Researcher: The target is the 2'-5' RNA ligase of Epibacterium ulvae, possibly just one domain of it.

Target sequence: MPSSSSVSASALFSLWLVPDAPTRETLAADILSLTCASGTAPFVPHVTLAGDLPDTSDDIAAIVQRIAAQARPIRLTVAEVAQGDQFFKSLFLRLDRSPQITQLRAHCTAFGEAIDQASFDPHISLAYGNMPKEARQEAMQAARRWVGTSIEVSAISLVQSSSETPIQDWQILHRFPLIGQD

Starting minibinder: SEMKEVIRQLYSVIAKLFRLFGSKYSSDEVRSILLKALSSDNGEDDVKEFFRIIDRVQLGEGDDNEDDLEFLKSVLKKLRKKLKKEAKKSSKKQ

Modelled complex:
């Protein structure tokens, strides 16, 4: 546990879209293999819908529940395999910015000041950090099997996580089904 | 929780096995490493059970239960045994 300022009042939260089974299990196995190869901790497959939310009160759960109640389950289409030079955006599946995920992201303005929609780049990370060039090339080639596939998501997950939280300490606190519509 | 600690230890041992086997074993399949370490009549069933438990715990669904914890501890013991054996083979090749 980090020292003074990271007690629950200073903890940061994220909202994730976690793929439904069976896709989640296949992605999780891919992530485990790649993080073992890169020497980083494995993590749950997810799209970060909103990150680093500072409010730790019970109000955050009520807000997420209301957002989830306004949307139906969504389909996420994989557009490409991509790489970057940021630790948390290193090897990933970039997703189409469909109206459904864009609208869901827009509801997250409920957490305060406007969330930057123009910079929203929905994606599913397969590995964080650096890896040897050859291993990265092999991983990207293998990940191309995902391009063009649909990934179903039926809940929003409230997560205790941040860029400063050790990956092994990331924890899904609650899942809110997308039950929008009547 | 004890379940999360056992899982953390499982991941650490799996990562060490990946490194000992090199990128050849990273033919991107943790299942292969698990099958080799759990080589028994029930190996494939044990791999399926391992992933099913991990998935449930990662999602924060359901309560930890004693049978699942004991199963993961059993897997951890077998992986540690495999790691010890493979570390010996790797140092010999140097």
């Amino acid at each position: 546990m980090p020292s003074s300022s990271s007690v629950s009042a200073s903890a940061l939260f994220s909202l994730w879209l976690v793929p439904d089974a069976p896709t989640r299990e296949t992605l999780a196995a891919d992530i485990l293999s790649l993080t073992c190869a890169s020497g980083t901790a494995p993590f749950v497959p997810h799209v970060t819908l909103a990150g680093d939310l500072p409010d730790t009160s019970d109000d955050i759960a009520a807000i997420v529940q209301r957002i989830a109640a306004q949307a139906r389950p969504i389909r996420l289409t994989v557009a490409e395999v991509a790489q970057g030079d940021q630790f948390f955006k290193s090897l990933f599946l970039r997703l189409d910015r469909s109206p459904q995920i864009t609208q869901l992201r827009a509801h997250c303005t409920a957490f305060g000041e406007a969330i930057d929609q123009a910079s929203f780049d929905p994606h599913i990370s397969l590995a964080y950090g650096n890896m040897p060039k050859e291993a990265r090339q092999e991983a990207m080639q293998a990940a191309r099997r995902w391009v063009g596939t649909s990934i179903e998501v039926s809940a929003i997950s409230l997560v205790q996580s941040s860029s400063e939280t050790p990956i092994q300490d990331w924890q899904i606190l609650h899942r809110f089904p997308l039950i929008g519509q009547d | 929780s004890e379940m999360k600690e056992v899982i953390r230890q499982l991941y650490s041992v799996i990562a060490k096995l990946f490194r000992l086997f090199g990128s050849k074993y990273s033919s991107d399949e943790v299942r292969s490493i698990l099958l080799k370490a759990l080589s028994s009549d029930n190996g494939e069933d044990d791999v399926k059970e391992f992933f099913r438990i991990i998935d449930r715990v990662q999602l924060g669904e359901g309560d930890d239960n004693e049978d699942d914890l004991e199963f993961l501890k059993s897997v951890l013991k077998k992986l540690r045994k495999k790691l010890k054996k493979e570390a010996k083979k790797s140092s010999k090749k140097q």

Modeller: All structures and outcomes here are predictions, and none rests on a binding measurement.

Researcher: The first round swaps I54R in the binder's third helix, where the isoleucine has no steady hold on the target. What happens?

Modeller: It is a large predicted loss, and the complex has no reliable pose. The isoleucine may support the binder's own fold, a job that suits a charged arginine poorly. The starting design stays.

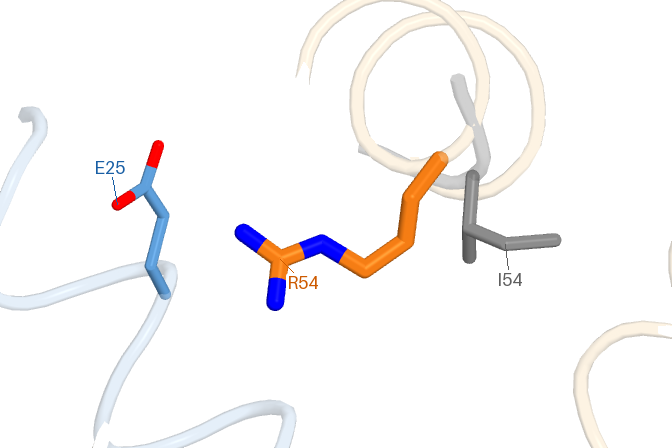
Binder swap I54R near target E25, with the old side chain gray, the new one orange and target residues blue. Only one of the repeated predictions is pictured each time, with dashes for its possible hydrogen bonds; the text goes by what most predictions agree on, which may be fewer bonds.

Researcher: What about V30I, in the second helix? The valine rests on target L32 and S33, with a backbone hydrogen bond to S33.

Modeller: Predicted binding is essentially unchanged, so valine stays. Isoleucine covers the same residues, though the hydrogen bond goes and binder I14 leaves target C36. The extra carbon seems to fit without adding anything.

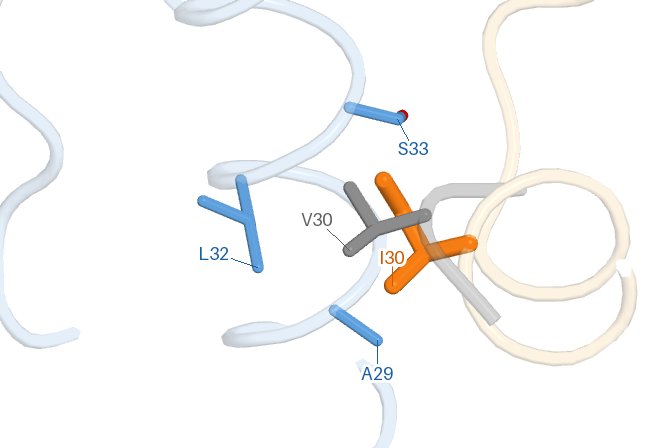
Binder swap V30I with target A29, L32 and S33.

Researcher: And R19K, in the first helix? The arginine only grazes target C36 and G39.

Modeller: The design ranks about level, and the swap is dropped. Lysine keeps the charge but makes no lasting contact, and there was probably little to lose.

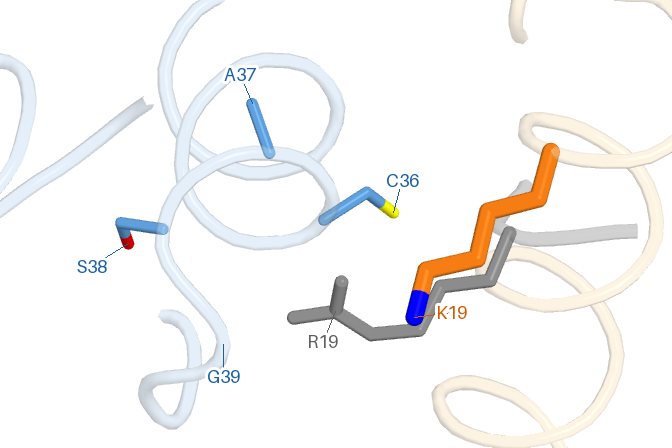
Binder swap R19K with target C36, A37, S38 and G39.

Researcher: Now S26Q with F51E. The loop serine has no steady target contact, and the phenylalanine in the third helix brushes target L32.

Modeller: Together they are predicted to weaken binding, so neither is kept. Neither new side chain engages the target. A carboxylate may be a poor substitute for a ring beside a leucine, but the two effects cannot be separated.

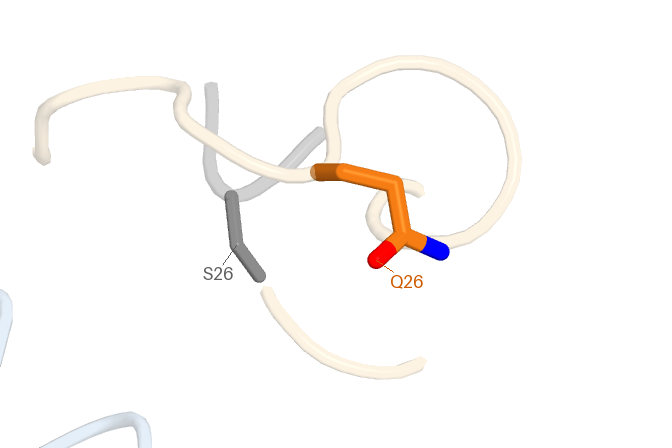
Binder swap S26Q, with the old binder laid onto the new pose and no target residue close enough to draw.

Researcher: What does A15P do? That alanine, in the first helix, lies against target C36.

Modeller: It brings a predicted gain and makes this the best design so far. Proline keeps the C36 contact. Binder I14 moves from C36 to target L32, binder V30 lets go of L32, and binder L59 reaches target R175. Proline usually strains a helix, but here it may reshape it enough to seat its neighbours better.

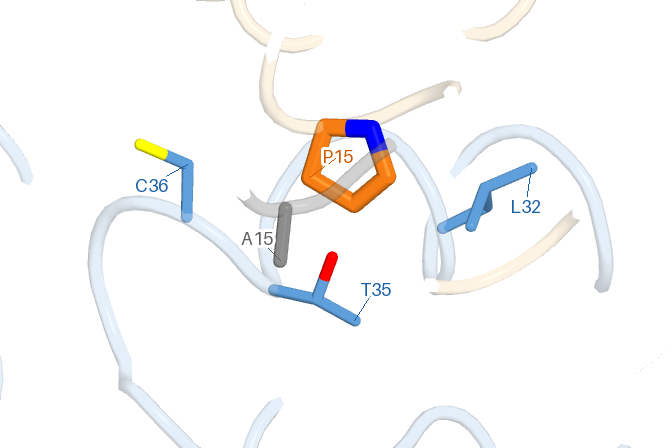
Binder swap A15P with target L32, T35 and C36.

Researcher: Building on that, take P15Y and V30N. The proline sits on target C36, and the valine now on target A29 and S33.

Modeller: The modelled interaction gets much weaker, and both are discarded. Tyrosine lands on target A37 instead, and asparagine keeps only S33. Binder S26 loses its backbone hydrogen bond to target S33, and binder S27 comes off target A29. Excess bulk at 15 or polarity at 30 could each be responsible.

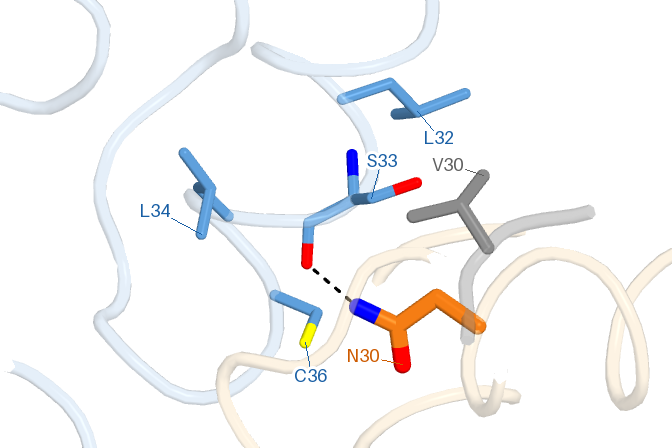
Binder swap V30N, with the old binder laid onto the new pose, beside target L32, S33, L34 and C36.

Researcher: Suppose V30I comes with R52Y. The valine is still on target A29 and S33, while the arginine, in the third helix, skims target E25.

Modeller: There is no real predicted change, and the pair is left out. Isoleucine lies on target L32 and S33, and the new tyrosine finds no partner. Binder Y25 trades target L34 for C36, binder I14 leaves L32, and the bond from binder S26 to target S33 goes. Contacts seem to be reshuffled for no net benefit.

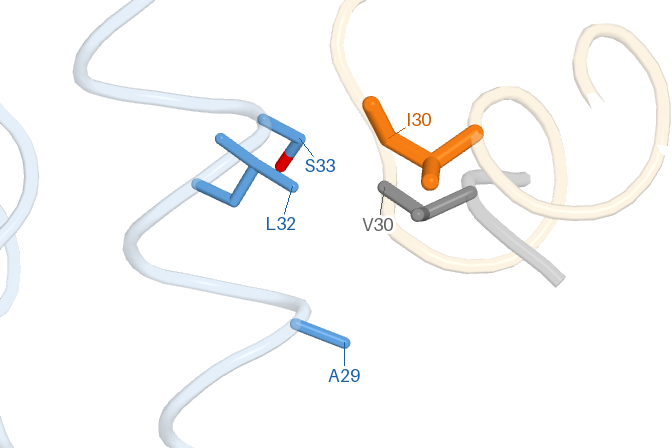
Binder swap V30I with target A29, L32 and S33.

Researcher: How about D55K, in the third helix? The aspartate lies against target R24 and forms a salt bridge with it, but is also near the like charge of target E25.

Modeller: Predicted binding is sharply reduced, so aspartate stays. Lysine rests on target A28, the bridge is gone and the pose shifts. Binder Y11 and I14 slide off target L32 toward C36, and binder P15 loses C36. The attraction to R24 apparently matters more than any repulsion from E25.

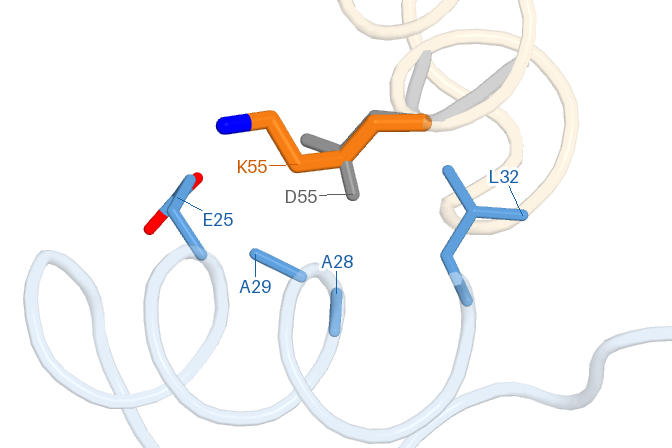
Binder swap D55K, with the old binder laid onto the new pose, beside target E25, A28, A29 and L32.

Researcher: Next are Y25F and S26A, in the loop after the first helix. The tyrosine nestles against target L34, A37 and A135, and the serine makes its backbone hydrogen bond to target S33.

Modeller: This version ranks lower and is set aside. Phenylalanine touches target L34 and A139, while alanine only grazes target D30 and lacks the S33 bond. Each swap removes a hydroxyl, and either could alter how the loop sits.

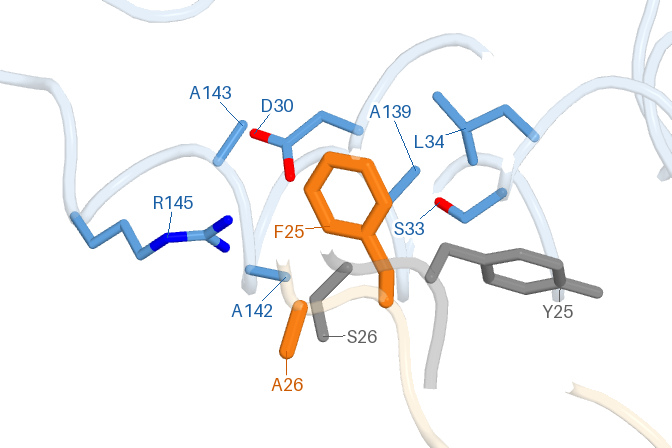
Binder swaps Y25F and S26A with target D30, S33, L34, A139, A142, A143 and R145.

Researcher: And S26N alone, at the serine that bonds to target S33?

Modeller: The modelled interaction gets stronger, and N26 joins P15 in the best design so far. The backbone hydrogen bond persists, so the contacts do not explain the gain. Asparagine often suits tight turns and may steady this loop.

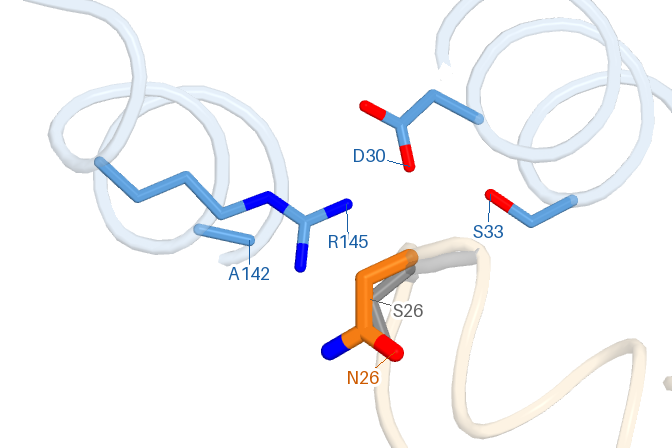
Binder swap S26N with target D30, S33, A142 and R145.

Researcher: What does I54R do on this background? The isoleucine still has no regular partner on the target.

Modeller: It ranks far lower and is dropped. Arginine makes only glancing contact with target E25, A28 and A29. That presumably cannot make up for whatever isoleucine does inside the binder.

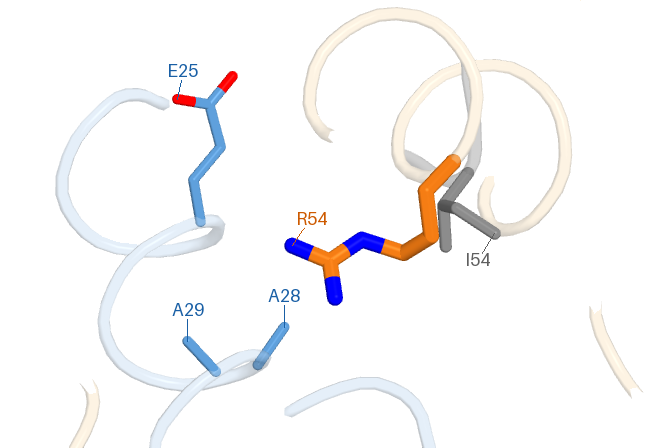
Binder swap I54R with target E25, A28 and A29.

Researcher: Consider R8F with Q58M. The arginine, in the first helix, has a salt bridge to target D169, and the glutamine, in the third, leans on target V44.

Modeller: The result is a predicted loss, so both revert. Phenylalanine meets target Q168 but cannot pair with a charge, and methionine merely brushes target V44 and I172. Binder F18 also loses target C36, and binder L59 loses target R175. The added hydrophobic surface seems poorly used, though neither swap can be singled out.

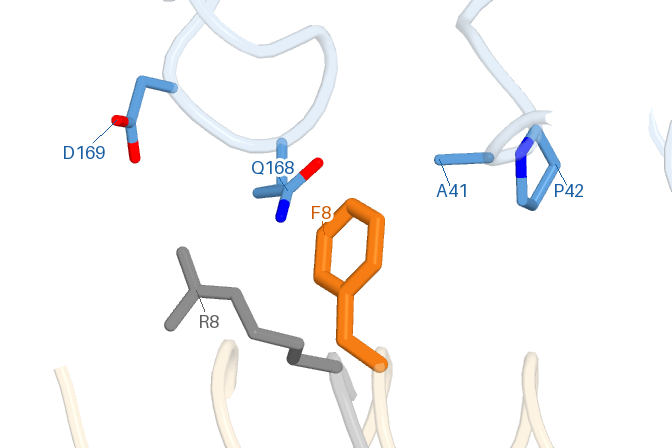
Binder swap R8F with target A41, P42, Q168 and D169.

Researcher: This round pairs F21M, in the first helix, with G62A, in a loop after the third. Neither original residue steadily touches the target.

Modeller: Predicted binding is improved, and both enter the best design so far. The new residues also stay off the target, but binder R19 gains a hydrogen bond to the backbone of target C36. The effect is probably indirect, perhaps through internal packing or a stiffer loop, and the credit belongs to the pair.

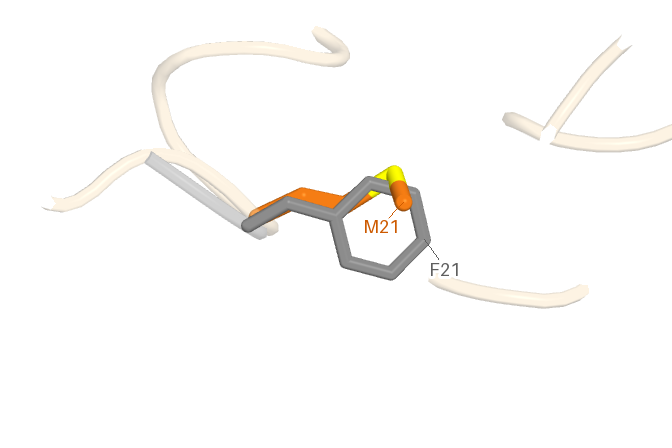
Binder swap F21M, with no target residue close enough to draw.

Researcher: What if I54R and Q58M go in together? The isoleucine remains without a steady contact, and the glutamine rests on target V44.

Modeller: They are predicted to weaken binding and are not adopted. Arginine settles on target A28, methionine spreads over target R24, A28 and V44, and binder D55 stops lying against R24. The loss is smaller than with I54R alone, but the background differs too, so methionine is not necessarily the reason.

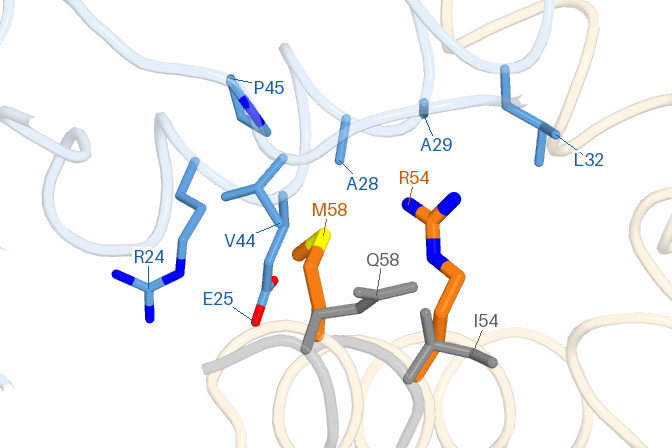
Binder swaps Q58M and I54R with target R24, E25, A28, A29, L32, V44 and P45.

Researcher: And R8F with I54R? At this stage neither R8 nor I54 keeps a lasting contact with the target.

Modeller: That gives a large predicted loss, and the best design so far stands. Phenylalanine reaches target Q168 and arginine target A28, but binder R19 loses its bond to target C36 and binder L59 leaves target R175. Given its earlier results, I54R is the likelier cause, though this round does not isolate it.

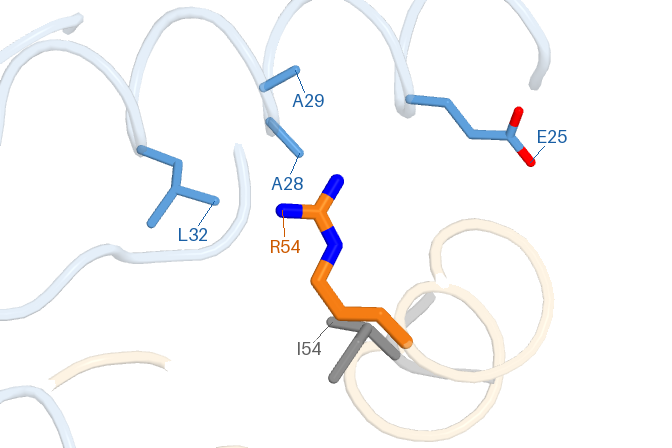
Binder swap I54R with target E25, A28, A29 and L32.

Researcher: What about R31Y, in the second helix? The arginine just skims target E25 and T26.

Modeller: Predicted binding is about the same, so arginine remains. Tyrosine hydrogen-bonds to target E25, and binder V30 picks up target A29. A bond at the rim may be worth little because water competes for both partners.

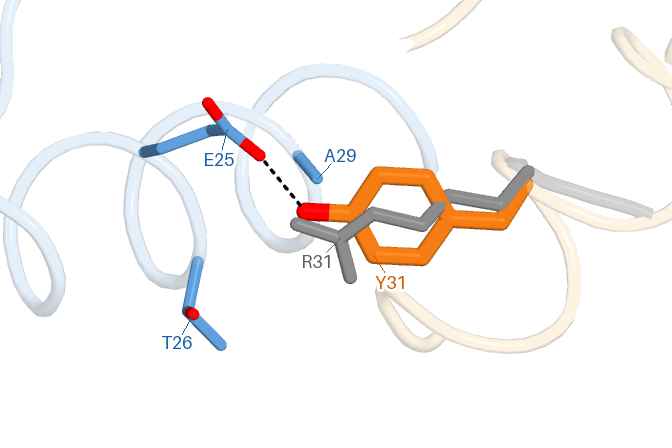
Binder swap R31Y with target E25, T26 and A29.

Researcher: And I14L, where the isoleucine in the first helix presses on target L32?

Modeller: The design ranks lower, and isoleucine stays. Leucine still meets L32, binder F18 joins it there, and binder Y25 gains a backbone hydrogen bond to target S33. Those contacts do not account for the loss. Isoleucine's branching may simply fit this spot better.

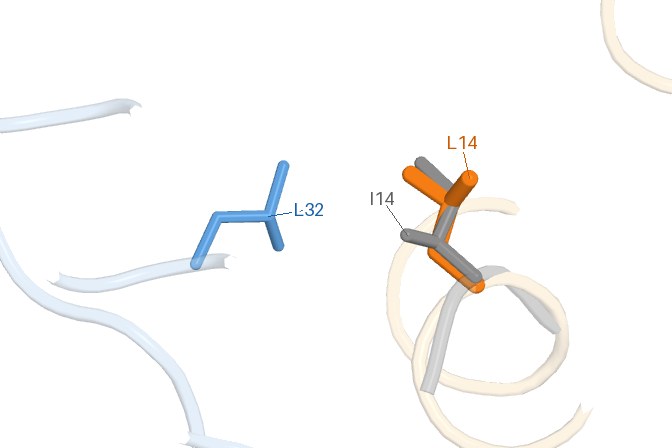
Binder swap I14L with target L32.

Researcher: Which design comes out on top?

Modeller: The one carrying A15P, F21M, S26N and G62A. It ranks far higher than the start, and its interface is predicted with confidence.

Final sequence: SEMKEVIRQLYSVIPKLFRLMGSKYNSDEVRSILLKALSSDNGEDDVKEFFRIIDRVQLGEADDNEDDLEFLKSVLKKLRKKLKKEAKKSSKKQ

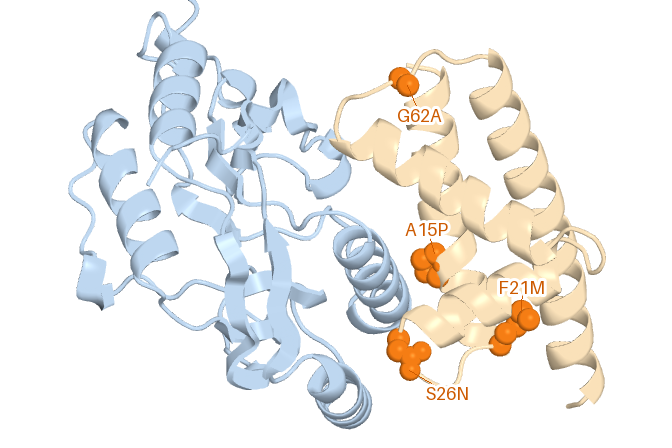
The whole final complex, with the target pale blue, the binder pale orange and the side chains that differ from the start as orange spheres.

Researcher: So what does this target want from a binder?

Modeller: The predictions favor hydrophobic cover over the target's helical stretch from A29 to A37. Binder Y11 and I14 sit on target L32, with Y11 also reaching P42. Binder P15 and F18 cover target C36, while binder V30 and F51 meet target S33 and A29, respectively. Shape counts, since isoleucine is preferred to leucine at 14 and proline to alanine at 15, whereas 30 accepts valine or isoleucine.

They also favor an aromatic and polar stretch after the binder's first helix. Y25 lies among target L34, A37, A135, E138 and A139, and N26, preferred to serine, makes a backbone bond to target S33. Binder S27 hydrogen-bonds to target D30 and R145, and binder D28 pairs with R145, though neither binder position was varied. In the third helix, an acid at 55 is favored for target R24, with binder Q58 on target V44 and binder L59 along target R24 and R175.

The predictions argue against lysine at binder position 55 and arginine at 54, even though the original isoleucine has no steady target contact. They also disfavor the pairs P15Y with V30N, Y25F with S26A, S26Q with F51E, and R8F with Q58M. Extra contacts alone do not ensure a predicted gain, and residues off the interface can contribute one.